Design review of a minibinder against the kinase ULK2

The target is a sequence from the serine/threonine-protein kinase ULK2: MEVVGDFEYSKRDLVGHGAFAVVFRGRHRQKTDWEVAIKSINKKNLSKSQILLGKEIKILKELQHENIVALYDVQELPNSVFLVMEYCNGGDLADYLQAKGTLSEDTIRVFLHQIAAAMWILHSKGIIRRDLKPQNILLSYANHRKSTGSDIRIKIGVIYVKCE

The starting design is an 83-residue minibinder: MTEEEEIERKIDELEDEFWEVFPEIIEDITSINNKELTREVYDVFQLFWRASEEENEEELEEALRILREIFRRVLEEARREEQ

A model of the two together, with the target as the first chain:
Amino acid sequence: MEVVGDFEYSKRDLVGHGAFAVVFRGRHRQKTDWEVAIKSINKKNLSKSQILLGKEIKILKELQHENIVALYDVQELPNSVFLVMEYCNGGDLADYLQAKGTLSEDTIRVFLHQIAAAMWILHSKGIIRRDLKPQNILLSYANHRKSTGSDIRIKIGVIYVKCE
Amino acid sequence: MTEEEEIERKIDELEDEFWEVFPEIIEDITSINNKELTREVYDVFQLFWRASEEENEEELEEALRILREIFRRVLEEARREEQ
């Protein structure tokens, strides 16, 4: 088990990776039912992104919204930055769309409403989403035992703020 | 400014305009209960997503053109419902 502050993860619990980050499913060390996502960012690849990531962290710590992934903790190590975030148990929208194919009008309405709500608040805070893709939109089911279309919560992940 | 930087600036501007207008459409469309318009909004959103992912300026401009037309129709329909 790897330790990040009050949280822990196993390297076997890899749930995603990108150009300069790796994401694990983790948990709180004492409240073991509390699942989290732990994003490990390699500082070596952060020169331009460090400015954007810093502003993103500040905004996310102040922002609480049901359609935006919550940020719980940030731990900086010599070569890495760890973000401890809300775990979304439904995967991403891209996988959902690929699996479902055609969406019903009711599902479309629910998804559009939640996406618009998230984007409105981000825009009002000066966050410009250059690249809002289905892969960056996460899903969370309100009931862990049930997985129905009407109970899906859209969660927008970590967002890079454009510097001026 | 390089040519690449100018193209990125134009794409950013198009995306910013889309996100400025899109939430207003969604706010209004929930009050008018029009399934056809709802489907059209979803379709233009998908076009925007693809165009943004591909950094395709022409498709972004087309998505905005469609979005503005949808917005006009949503505003017109919402005004009728207010009666």

The site centres on a target helix running from Glu105 to His123, whose nonpolar residues include Ile108, Leu112, Ile115, Ala116 and Met119. Beside it lie Leu93, Leu97, Leu103 and a loop carrying Arg129, Arg130 and Leu132. The binder meets this surface with its first two helices. All structures and binding outcomes here are computed estimates, and none has been measured.

The first design replaces binder Glu8 with Gln and Phe22 with Trp. Glu8 has no steady target contact, while Phe22 rests on target Leu112 and Ala116. After these replacements, predicted affinity is about level with the starting design, which is retained. Trp22 also reaches Met119, but binder Pro23, Phe45 and Trp49 each lose a contact, possibly cancelling the gain.

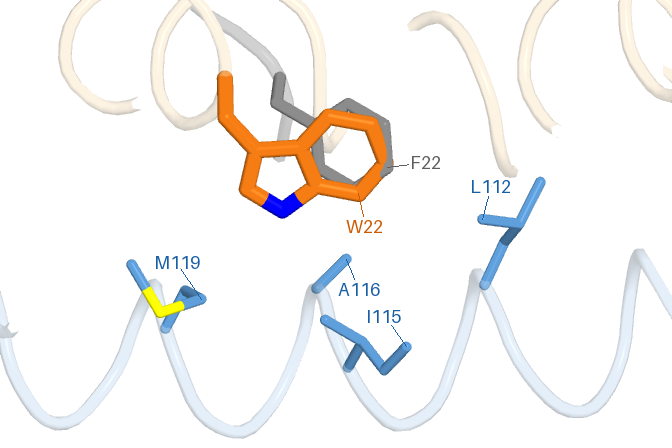
Phe22 to Trp, with the old side chain gray, the new one orange, and target Leu112, Ile115, Ala116 and Met119 blue. The close-ups each come from a single predicted structure, whose polar contacts are dashed; the text counts only contacts that most of the models share.

The next design changes binder Trp19 to Tyr and Tyr42 to Trp. Trp19 lies against target Ile115, Met119 and Leu132, and Tyr42 against Leu103, Ile108 and Leu112. Swapped in together, they greatly boost predicted binding, making this the best design so far. Tyr19 keeps Met119 and hydrogen-bonds to the target's Arg129 backbone, while Trp42 adds Leu97 and Phe111. The larger ring plausibly fills this hydrophobic patch better, though neither replacement is tested alone.

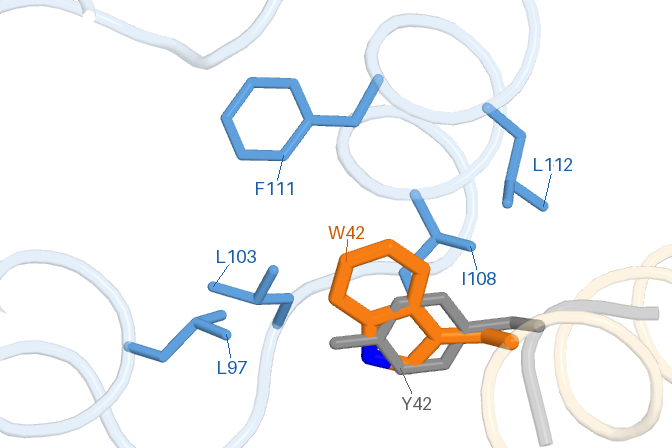
Tyr42 to Trp, with target Leu97, Leu103, Ile108, Phe111 and Leu112.

Binder Thr30 to Ile follows. Thr30 now touches and hydrogen-bonds to target His113, and its backbone bonds to Arg109. With Ile in place, modelled binding stays about the same, and Thr is kept. Ile30 touches His113 but makes neither hydrogen bond, suggesting that these bonds contribute little.

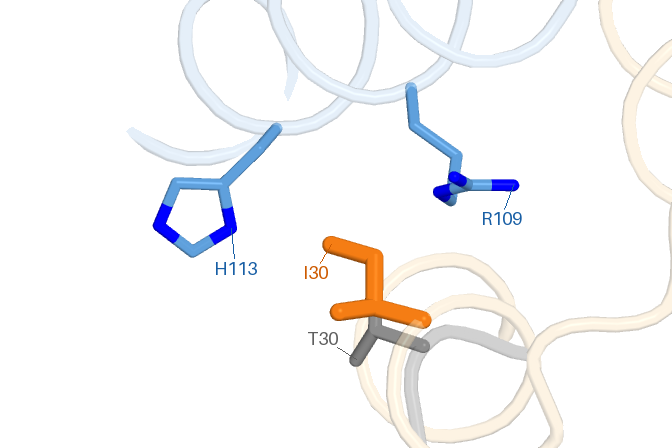
Thr30 to Ile, with target Arg109 and His113.

The same binder residue, beside target Arg109 and His113, is then changed from Thr30 to Tyr. The binder is predicted to show parity with the best design so far, so Thr stays. Tyr30 preserves the backbone bond and leans on His113 without hydrogen-bonding to it. The position appears to accept quite different shapes without rewarding them.

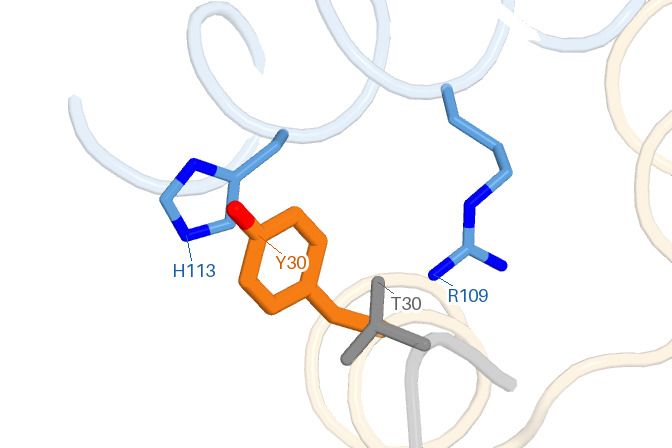
Thr30 to Tyr, with target Arg109 and His113.

Binder Asp28 to Ala alters a first-helix residue with no steady target contact. The change improves predicted binding and is carried forward. Ala28 makes no contact either, but binder Tyr19 moves its hydrogen bond to the target's Leu132 backbone, Phe22 gains Leu132 and Thr30 gains Leu112. The effect is presumably indirect: alanine favors helices, and removing a charge may help this acidic helix settle.

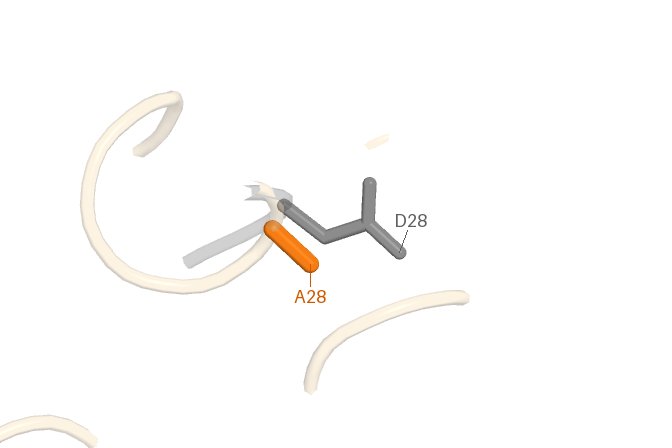
Asp28 to Ala, with the old binder laid onto the new pose and no target residue close enough to draw.

Another design pairs binder Ile26 to Pro with Gln46 to Phe. Ile26 sits on target Ala116, and Gln46 only grazes Leu97. With both applied, the modelled interaction weakens, and the pair is dropped. Pro26 touches Leu112 and Ala116, while Phe46 finds no steady partner. Proline may strain the helix despite those contacts, but its effect cannot be separated from that of Phe46.

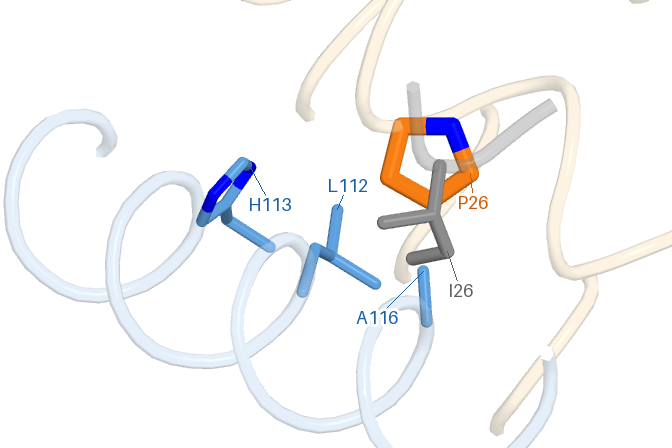
Ile26 to Pro, with the old binder laid onto the new pose, beside target Leu112, His113 and Ala116.

Binder Thr30 to Phe comes with Trp42 to Tyr. Thr30 contacts target Leu112 and His113, while Trp42 spans Leu97, Leu103, Ile108 and Leu112. After these replacements, the binder shows a large loss in predicted affinity, and neither is kept. Phe30 lies against Arg109 and His113, but Tyr42 retains only Ile108. Since position 30 tolerated an aromatic ring earlier, poorer packing at 42 is the likelier cause.

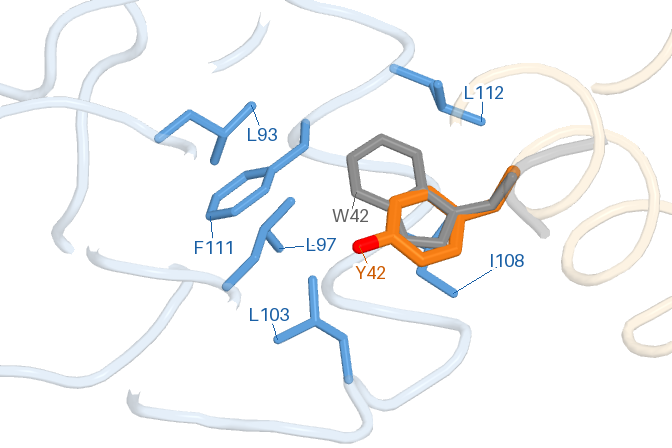
Trp42 to Tyr, with target Leu93, Leu97, Leu103, Ile108, Phe111 and Leu112.

Binder Tyr19 to Phe removes the hydroxyl from a residue that touches target Arg130 and Leu132 and bonds to the Leu132 backbone. Swapped into the best design so far, it impairs predicted binding, so Tyr remains. Phe19 keeps both neighbours and adds Met119 and Arg129, but the hydrogen bond is gone. A ring this large may sit better against the loop when it can make that bond.

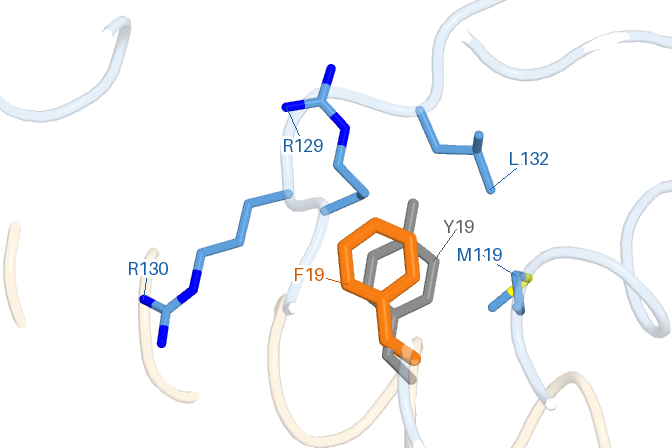
Tyr19 to Phe, with the old binder laid onto the new pose, beside target Met119, Arg129, Arg130 and Leu132.

The next design combines binder Tyr19 to Pro with Asn33 to Ile. Tyr19 holds the target loop at Arg130 and Leu132, while Asn33, in a binder loop, just brushes Arg109. With these applied, binding is expected to weaken sharply, and both are discarded. The binder cannot be placed reliably, so no new contacts can be read. Proline probably disrupts the first helix, though Ile33 may share the blame.

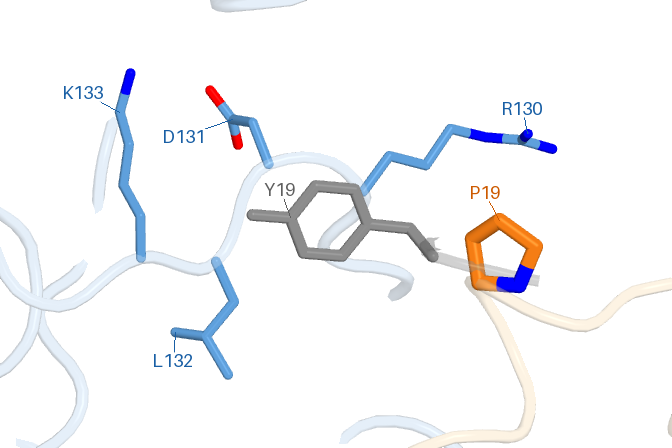
Tyr19 to Pro, with target Arg130, Asp131, Leu132 and Lys133.

On the binder's second helix, Gln46 goes to Ser and Trp49 to Gln. Gln46 skims target Leu97, whereas Trp49 packs against Lys133 and Pro134 and hydrogen-bonds to the Leu132 backbone. Predicted affinity falls far below the best design so far, which stands. Ser46 has no steady contact, Gln49 keeps only Pro134, and binder Tyr19 also loses its bond to Leu132. Losing the broad indole ring probably loosens the hold on this loop, although the replacements are not separated.

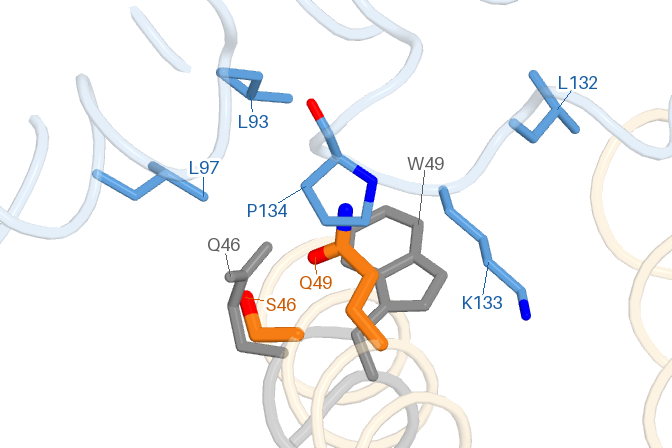
Trp49 to Gln and Gln46 to Ser, with target Leu93, Leu97, Leu132, Lys133 and Pro134.

Binder Asp16 to Gln is then tried with Pro23 to Phe. Asp16 lightly touches target Arg130, and Pro23 meets Met119 and His123. Together the changes reduce modelled binding and are set aside. Gln16 grazes Ile128, and Phe23 lies on Trp120 instead of proline's partners. Either the lost negative charge near Arg130 or the added bulk could be responsible.

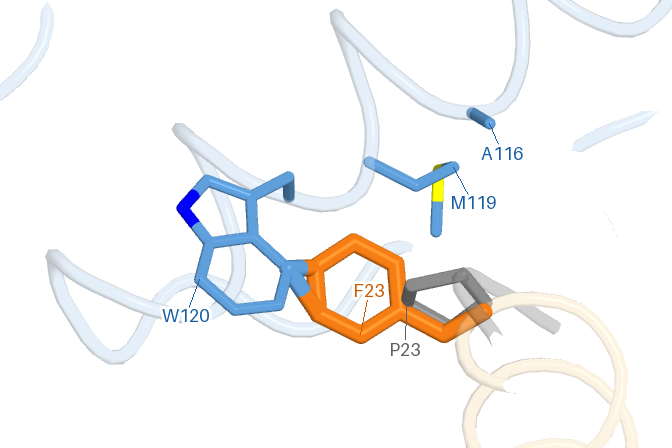
Pro23 to Phe, with the old binder laid onto the new pose, beside target Ala116, Met119 and Trp120.

Next come binder Tyr19 to Val and Arg39 to His. Tyr19 contacts target Arg130 and Leu132, while Arg39 touches Ile108, bonds to the Leu103 backbone and forms a salt bridge with Glu105. With both applied, predicted binding is essentially unchanged, and the best design so far stays. The pose shifts: Val19 meets Met119 and Arg129, His39 barely reaches Glu105, and binder Phe22 and Ile26 gain Leu112. Repacking may offset the lost polar contacts, so the Tyr19 hydrogen bond is evidently not indispensable.

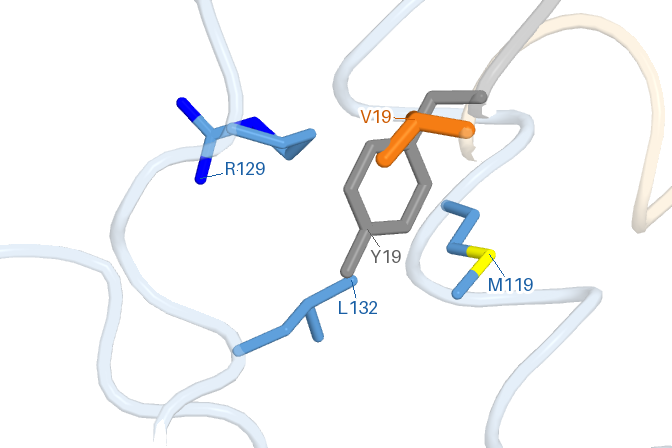
Tyr19 to Val, with the old binder laid onto the new pose, beside target Met119, Arg129 and Leu132.

Binder Glu20 to Arg is combined with Thr38 to Tyr. Glu20 brushes target Arg130, and Thr38 rests on Ile108 and Arg109. After these replacements, the binder shows a gain in predicted affinity and becomes the best design so far. Arg20 only grazes His123, but Tyr38 lies across Arg109, Leu112 and His113, hydrogen-bonding to the histidine. A ring with a polar tip suits this mixed surface and is the likelier contributor, though it is not isolated.

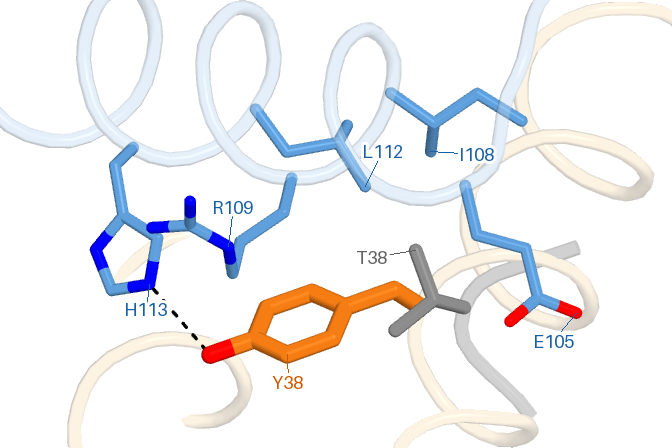
Thr38 to Tyr, with target Glu105, Ile108, Arg109, Leu112 and His113.

A further design changes binder Ile26 to Ser and Glu27 to Asp. Ile26 now covers target Leu112, His113 and Ala116, while Glu27 has no steady contact. Swapped in, the pair severely impairs predicted binding and is not adopted. Ser26 keeps only Ala116, and Asp27 barely meets Trp120. A small polar residue probably leaves the hydrophobic centre underfilled, and both newcomers also form helices less readily.

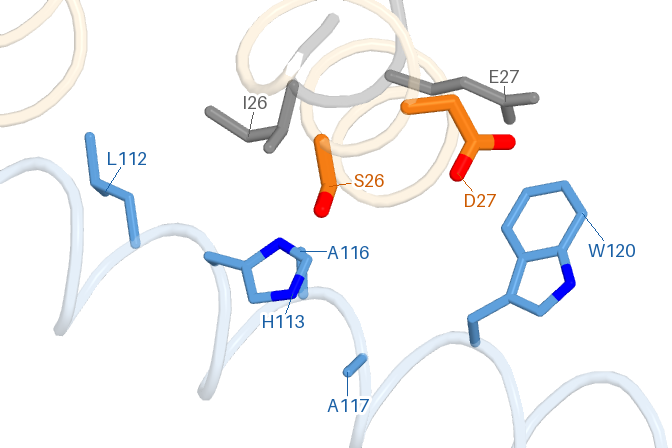
Ile26 to Ser and Glu27 to Asp, with target Leu112, His113, Ala116, Ala117 and Trp120.

Binder Tyr38 to Ala comes with Gln46 to Glu. Tyr38 spans target Arg109, Leu112 and His113, and Gln46 is at the fringe of Leu97. With both applied, the computed interaction is much weaker, so neither is kept. Ala38 touches only Arg109, Glu46 still skims Leu97, and binder Lys35 gains a salt bridge to target Asp106. Losing the tyrosine's packing and hydrogen bond is the simplest explanation, although the new charge at 46 may contribute.

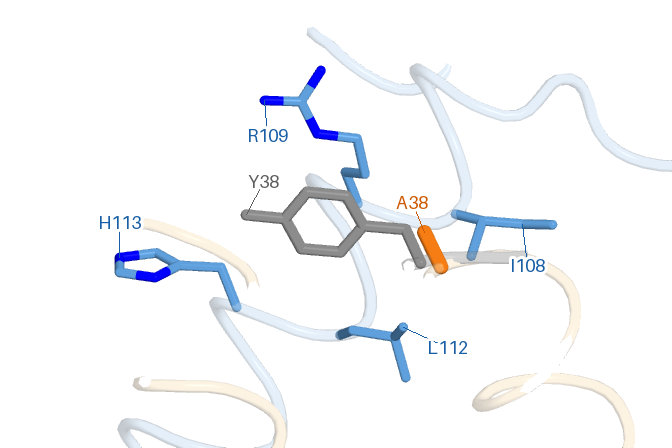
Tyr38 to Ala, with target Ile108, Arg109, Leu112 and His113.

Binder Glu24 to Gln is paired with Arg39 to Gly. Glu24 has no steady target contact, while Arg39 bonds to the target's Leu103 backbone and pairs with Glu105. Predicted affinity is about equal to the best design so far, which is retained. Neither new residue makes a steady contact. As with His39, the arginine's polar interactions seem dispensable, perhaps because water competes for them.

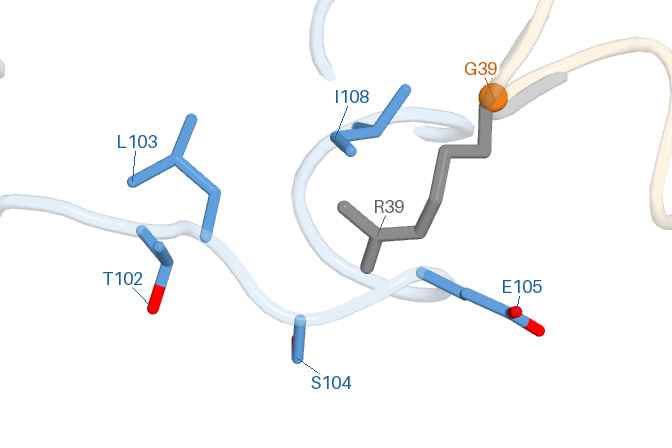
Arg39 to Gly, with target Thr102, Leu103, Ser104, Glu105 and Ile108.

The overall best design carries Trp19 to Tyr, Glu20 to Arg, Asp28 to Ala, Thr38 to Tyr and Tyr42 to Trp. It is predicted to bind far better than the start, with a confidently modelled interface: MTEEEEIERKIDELEDEFYRVFPEIIEAITSINNKELYREVWDVFQLFWRASEEENEEELEEALRILREIFRRVLEEARREEQ

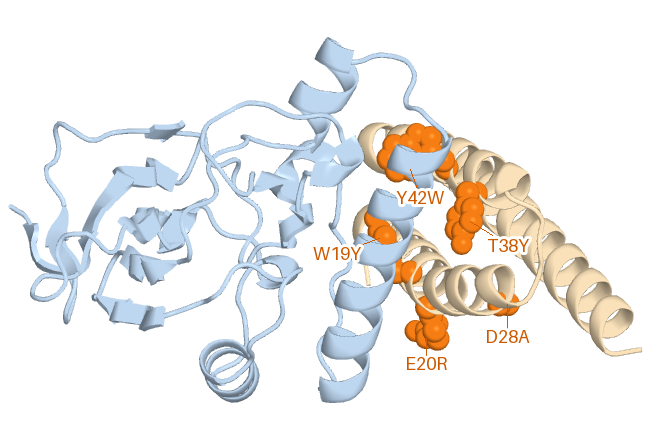
The final complex, with the target pale blue, the binder pale orange and side chains that differ from the start as orange spheres.

The predictions favor broad hydrophobic coverage around target Leu112. Binder position 42 wants a large ring such as Trp, reaching Leu97, Leu103, Ile108 and Phe111. Position 26 suits a nonpolar side chain such as Ile, which joins Phe22 over Leu112 and Ala116. Tyr38 supplies packing and a hydrogen bond at target His113, and Trp49 covers Leu93, Lys133, Pro134 and Ile137. At position 19, Tyr is preferred to Phe beside the target's Leu132 backbone, though Val is tolerated in a shifted pose. Ala is favored over Asp at 28, away from the interface, while positions 30 and 39 appear permissive.

The predictions argue against shrinking binder residues 26, 38, 42 or 49, and against proline at 19 or 26, although each of those warnings comes from paired replacements. On this target, well-fitted nonpolar and aromatic side chains appear to count for more than extra salt bridges at the rim.